Engineer: The target is a DUF4248 domain-containing protein from Parabacteroides: MKIQTYSTKELAMMYFDSEPSSSTRQLKSWIERNKELKIKLIANGYSNRQRIWTPKQVELLFHYLGEP

The starting binder is a nanobody: QVQLVESGGGLVQPGGSLRLSCAASGFSSLTDYTIILGWFRQAPGQGLEAVAAIDYDDPRSYYADSVKGRFTISRDNSKNTLYLQMNSLRAEDTAVYYCAAYVTALDDYDDSDFYWGQGTLVTVSS

How does it sit?

Analyst: All structures and binding outcomes here are computed, not measured. Numbering is sequential along each chain, with no antibody scheme.

The nanobody covers a mostly helical surface. Its I36, A50, Y62, Y102 and F114 lie against a patch around target I39, I42 and A43. Nearby, binder T34 hydrogen-bonds to target K38, binder D55 forms a salt bridge with target K35, and CDR3 hydrogen-bonds to target K28, E32 and N48. This design is our first template, meaning the best so far, on which replacements are made.

Engineer: With S61D, does the binder become less sticky toward the target?

Analyst: No, it is predicted to be about equally sticky. Neither serine nor aspartate at this CDR2 position makes steady contact with the target, and the template stays.

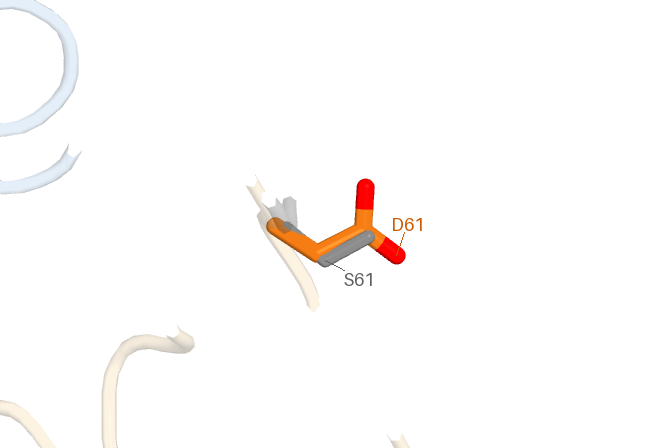
S61D has no target residue near enough to draw; close-ups show old side chains in gray, new ones in orange and target residues in blue. Dashes in these pictures mark polar contacts in a single prediction; the text counts only contacts that most of the models share.

Engineer: Gain, loss or no change from D55K+Y109Q?

Analyst: A large predicted loss. Lysine puts a positive charge where aspartate pairs with target K35, and glutamine removes a CDR3 ring lying against target K28, S29, E32 and R33. Either could hurt, but the variant has no reliable pose to examine.

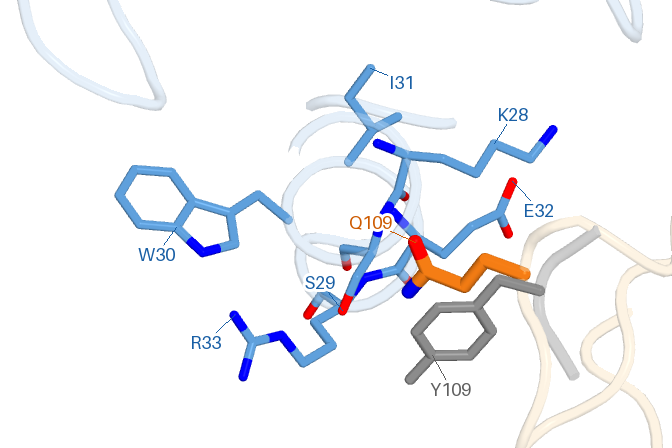
Y109Q is overlaid on the template's pose beside target K28 through R33.

Engineer: Would you keep the D110G variant or drop it?

Analyst: Drop it; predicted binding suffers. Binder D110 only grazes target K28 and the variant's placement is uncertain, so contacts explain little. Glycine may make CDR3 too flexible.

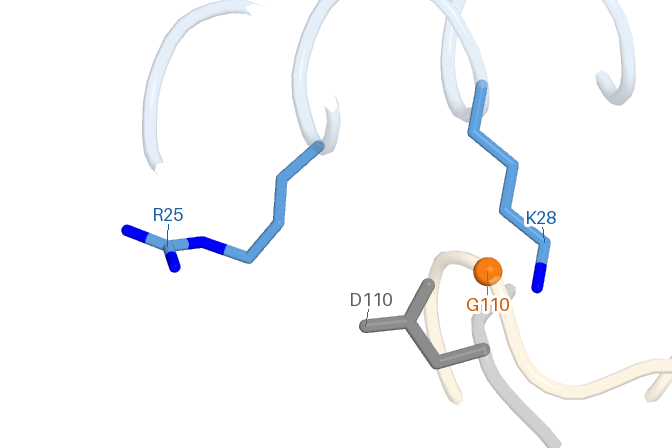
D110G is shown with target R25 and K28.

Engineer: Would T104Y strengthen the binder's grip?

Analyst: No, it greatly weakens the modelled grip. Threonine in CDR3 rests against target E32 and hydrogen-bonds to it. A bulky ring may not fit there, though its position is unresolved.

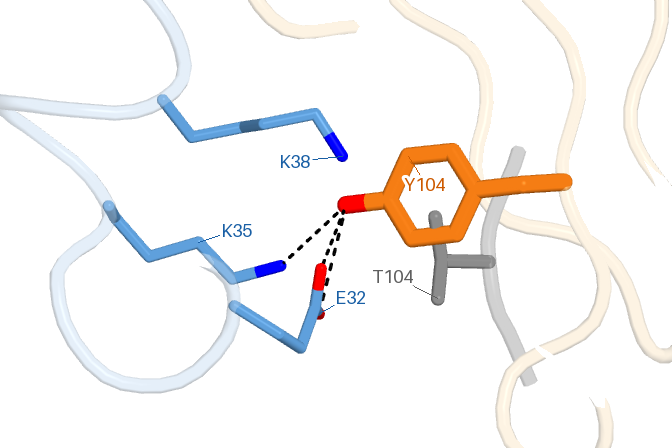
T104Y is shown with target E32, K35 and K38.

Engineer: Is T104V likely to make the binder stickier?

Analyst: No, it is predicted to be less sticky, with no dependable pose. Valine has nearly threonine's shape but lacks its hydroxyl, which suggests that the hydrogen bond to target E32 matters.

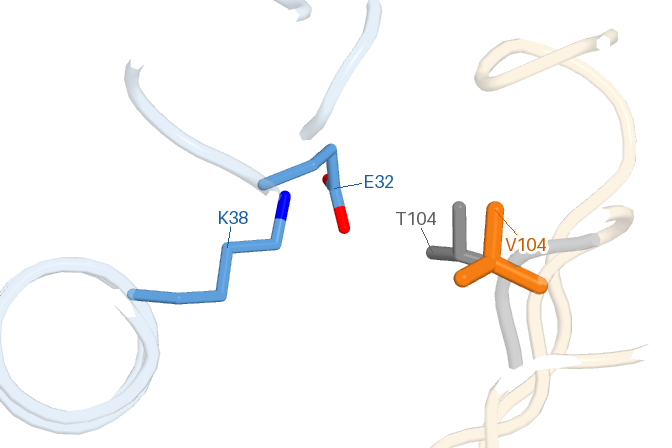
T104V appears beside target E32 and K38.

Engineer: With Y62N+Y102P, does the binder become less sticky?

Analyst: Yes, far less sticky in the prediction. Binder Y62 touches target K40, A43 and N44, while binder Y102 hydrogen-bonds to target K28 and E32 and leans on K38 and I42. Both rings go, and proline may also distort CDR3. No clear binding arrangement emerges.

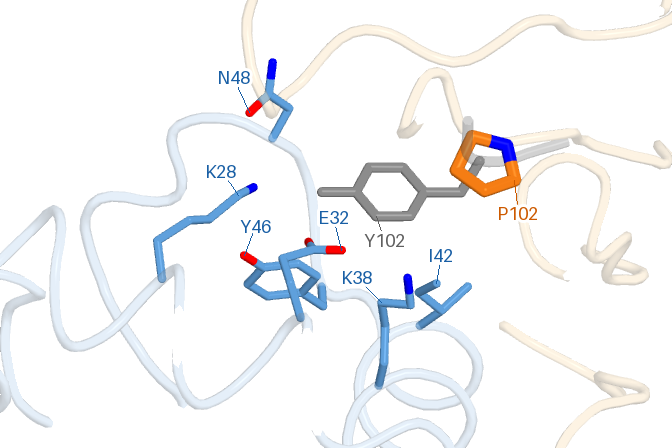
Y102P is overlaid on the template's pose near target K28, E32, K38 and I42.

Engineer: Gain, loss or no change from Y102F+T104I?

Analyst: A predicted loss. Each replacement removes a hydroxyl that bonds to target E32. The new contacts are uncertain, but greasy side chains would be poor partners for that carboxylate.

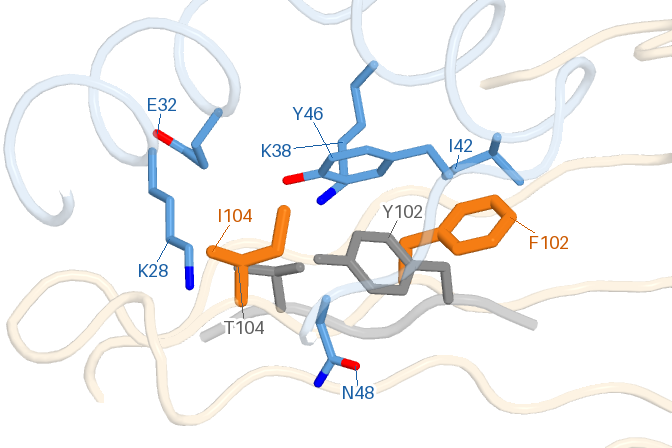
Y102F+T104I appears with target residues including K28, E32, K38 and I42.

Engineer: Would you keep D108E or drop it?

Analyst: Drop it; computed binding suffers. Binder D108 in CDR3 has no steady target contact in the template, and the longer glutamate cannot be placed reliably, so the contacts leave this unexplained.

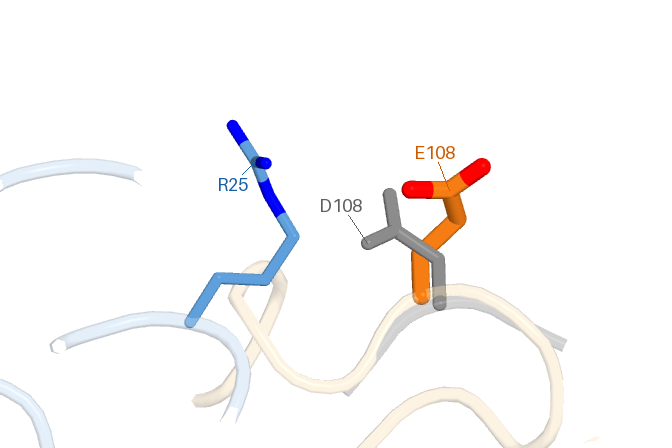
D108E is shown with target R25.

Engineer: Would D55L+F114H strengthen the grip?

Analyst: No, the predicted grip weakens, and the pose is uncertain. Leucine cannot form the salt bridge to target K35, and histidine is a more polar partner for target I42 than phenylalanine. Either could be responsible.

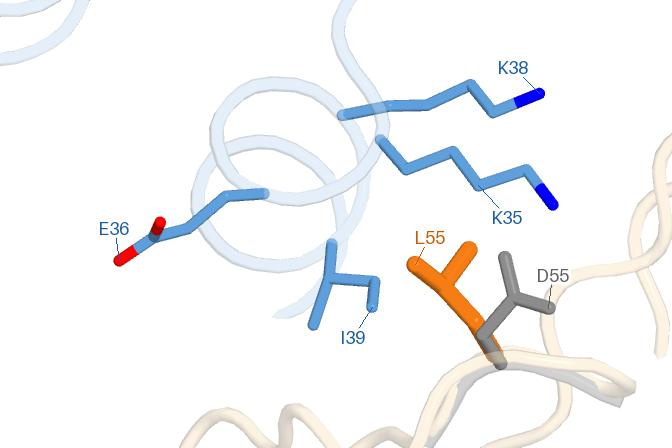
D55L is overlaid on the template's pose near target K35, E36, K38 and I39.

Engineer: Is D55I+Y109G likely to make the binder stickier?

Analyst: No, it is expected to be less sticky. It gives up the charge facing target K35 and the ring covering target S29, E32 and R33. Without a trustworthy pose, any substitute contacts are unknown.

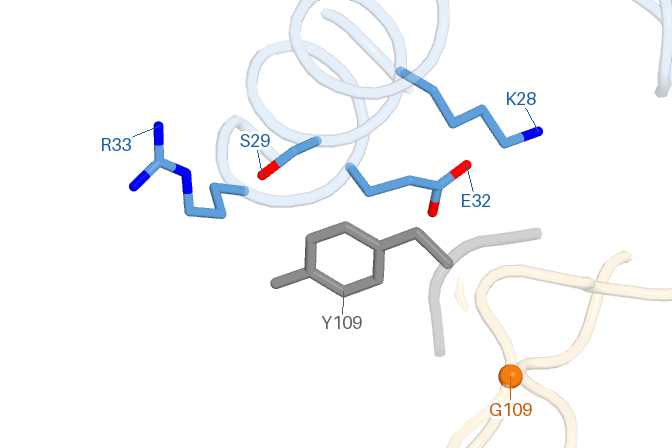
Y109G is overlaid on the template's pose beside target K28, S29, E32 and R33.

Engineer: Does T34Y+Y109D make the binder less sticky?

Analyst: Yes, much less sticky by prediction. Tyrosine in CDR1 may disrupt threonine's hydrogen bond to target K38, while aspartate replaces a ring beside target E32 and could repel it. Both are inferences, as the pose is unsettled.

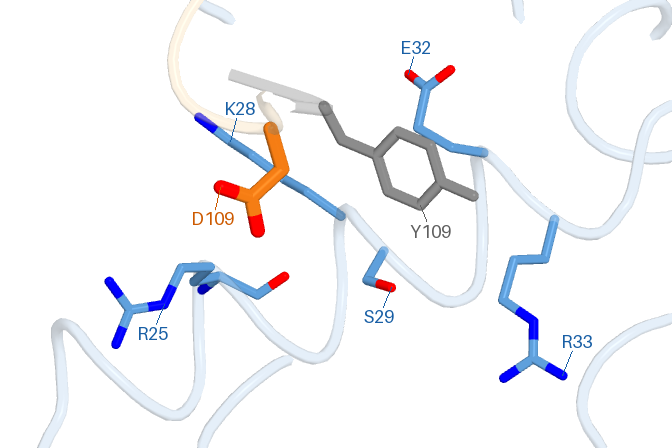
Y109D appears with target R25, K28, S29, E32 and R33.

Engineer: Gain, loss or no change from D55E+T104V?

Analyst: A large predicted loss, with no reliable pose. Valine again removes the hydroxyl facing target E32, but the pair fares worse than T104V alone. That suggests side-chain length matters opposite target K35, even when the charge is preserved.

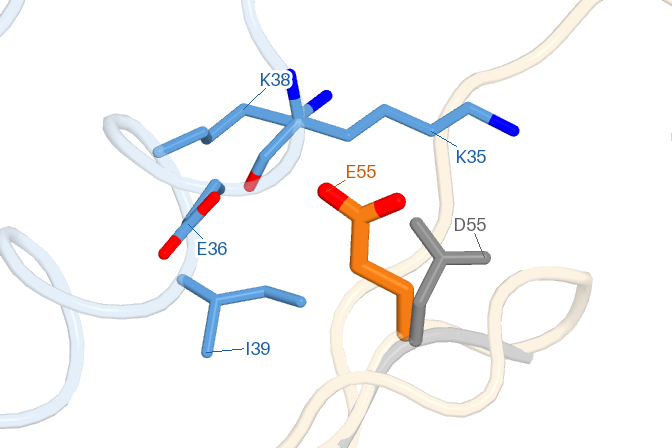
D55E is overlaid on the template's pose near target K35, E36, K38 and I39.

Engineer: Would you keep the T34P variant?

Analyst: Drop it; modelled binding suffers. Proline lacks threonine's hydroxyl and constrains the backbone, so it probably costs the hydrogen bond to target K38, although the new geometry is unclear.

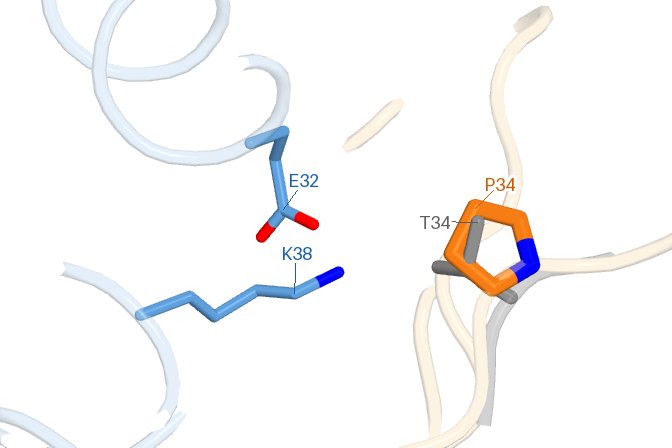
T34P is overlaid on the template's pose beside target E32 and K38.

Engineer: Would T104K+F114H strengthen the grip?

Analyst: No, it weakens the predicted grip. Lysine could in principle pair with target E32, but no dependable pose supports that. Losing threonine's short hydrogen-bonding side chain or phenylalanine's packing against target I42 may account for it.

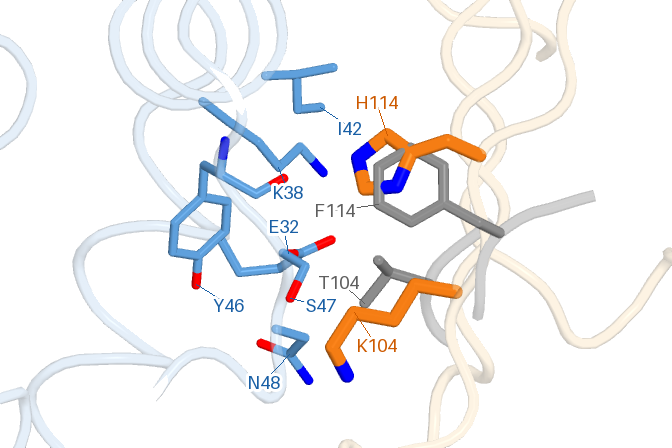
T104K+F114H appears with target residues including E32, K38, I42 and Y46.

Engineer: Is S28G+D110M likely to make the binder stickier?

Analyst: Yes, it is predicted to be stickier, and it becomes the template. Where aspartate only brushes target K28, methionine lies against both R25 and K28, plausibly along their hydrocarbon stems. Binder D58 gains a salt bridge to target K35, and binder Y109 trades packing against target K28 for a backbone hydrogen bond. Binder position 28 has no steady contact either way, so methionine is the likelier contributor, though it is not isolated.

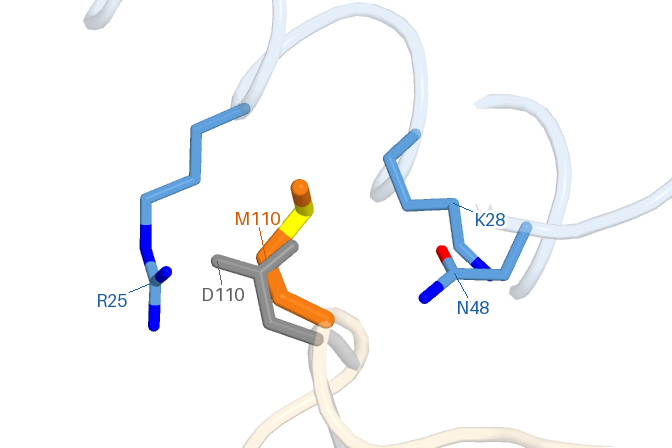
D110M is shown with target R25, K28 and N48.

Engineer: With D58S+Y109P, does the binder become less sticky?

Analyst: No, it becomes stickier in the prediction, and both replacements join the template. Serine gives up the salt bridge to target K35, and proline touches target S29 and E32 without tyrosine's reach to R33. Binder R60 now meets target I39. Binder Y102 and D113 gain contacts with target N48, while binder S112 loses a hydrogen bond there. Proline may hold CDR3 in a helpful shape, but the two effects cannot be separated.

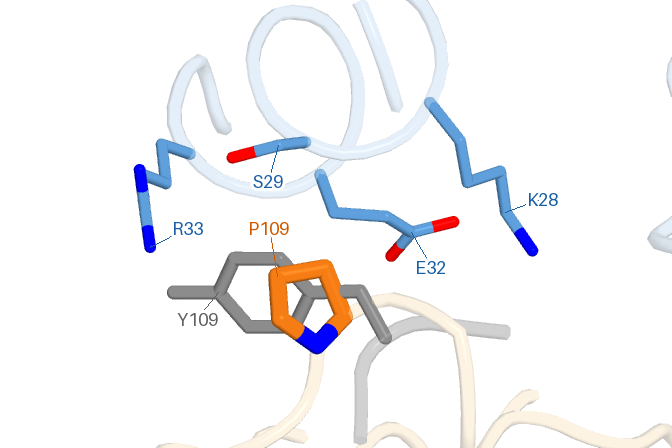
Y109P is shown with target K28, S29, E32 and R33.

Engineer: Gain, loss or no change from R60L?

Analyst: A large predicted gain, making this the template. Arginine in CDR2 touches target E36 and I39; leucine keeps both and adds K35, while binder A53 also closes onto target I39. A compact hydrophobic side chain probably suits that isoleucine, and it removes a positive charge near the lysine. The gain comes despite lost contacts, including binder Y62 with target K40 and the hydrogen bond from binder D113 to target N48.

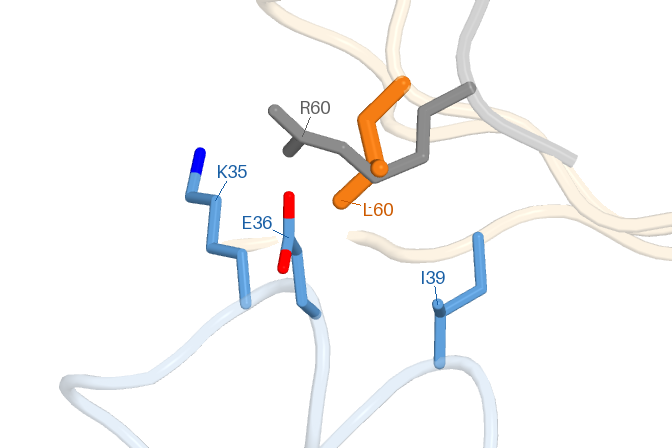
R60L is shown with target K35, E36 and I39.

Engineer: Would you keep Y102D+D113Y or drop it?

Analyst: Drop it; predicted binding suffers badly. Binder D102 gains a salt bridge to target K38, but puts a negative charge beside target E32, where tyrosine offers a hydrogen bond. That repulsion is a plausible cause. Binder T34 and T104 also lose their hydrogen bonds, and binder L60 leaves target I39. Binder position 113 merely goes from grazing target N48 to grazing R49.

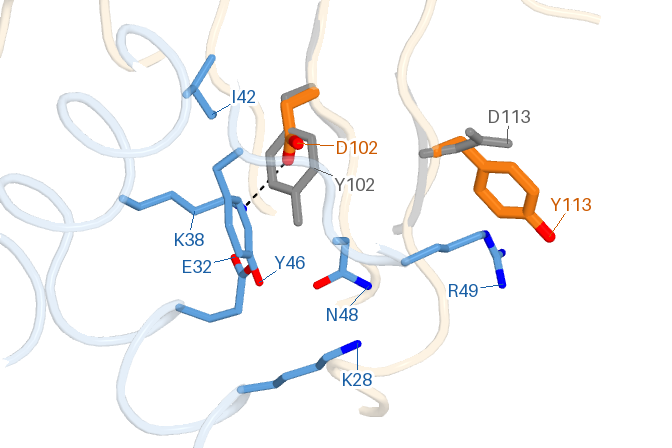
Y102D+D113Y appears with target residues including E32, K38, N48 and R49.

Engineer: Would M110D+F114W strengthen the grip?

Analyst: No, the computed grip is far weaker. Aspartate swaps methionine's packing for salt bridges with target R25 and K28, and tryptophan stays against target I42 while bonding to the backbone of Y46. Other polar contacts form around target N48 and R49, but binder Y102 loses its hydrogen bond to target E32, and binder P109 and S112 lose theirs to target K28. The new contacts apparently fail to repay those losses, and neither replacement can be blamed alone.

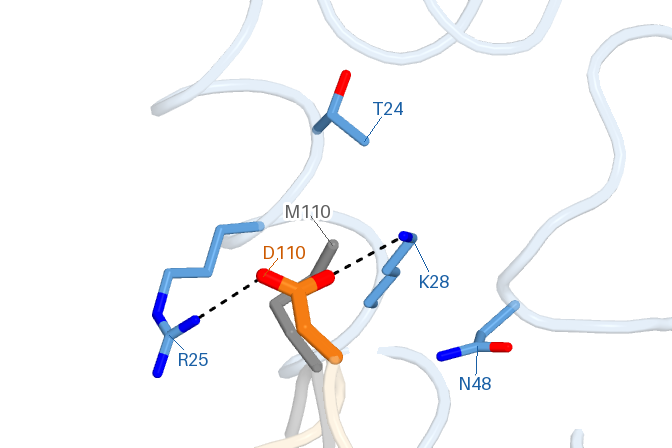
M110D is shown with target T24, R25, K28 and N48.

Engineer: Which design is best overall?

Analyst: The one carrying S28G+D58S+R60L+Y109P+D110M, predicted to bind far better than the start, with a confidently modelled interface: QVQLVESGGGLVQPGGSLRLSCAASGFGSLTDYTIILGWFRQAPGQGLEAVAAIDYDSPLSYYADSVKGRFTISRDNSKNTLYLQMNSLRAEDTAVYYCAAYVTALDDPMDSDFYWGQGTLVTVSS

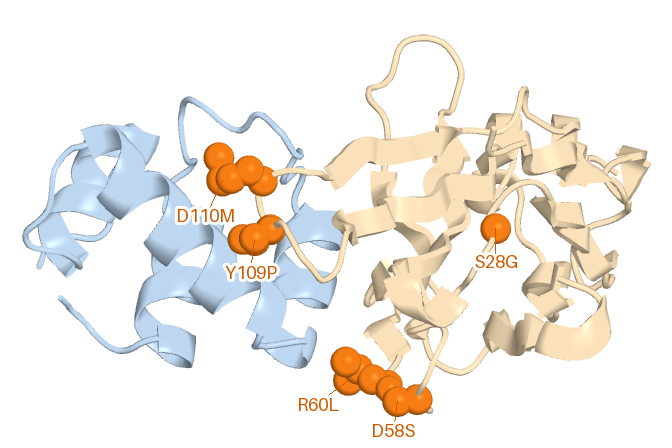
The final complex shows the target in pale blue and the binder in pale orange, with side chains that differ from the start as orange spheres.

Engineer: What does this target want from a binder?

Analyst: The predictions favor hydrophobic cover over target I39, I42 and A43, supplied by binder I36, A50, A53, L60, Y62, Y102 and F114. Leucine at 60 has the clearest individual support.

Around that patch they favor well-fitted polar groups: hydroxyls on binder Y102 and T104 for target E32, binder T34 for target K38, a short acid at binder 55 for target K35, and binder S112 for target K28 and N48. Binder D108 ends up paired with target R25. Binder P109 and M110 pack along target R25, K28 and S29, though each arrives with a second replacement.

They argue against bulk or a missing hydroxyl at binder 104, proline at 34, glutamate at 108 and glycine at 110. Paired replacements also caution against acids beside target E32 and against replacing binder D55 or F114. Extra salt bridges do not ensure better predicted binding when they displace packing and existing hydrogen bonds.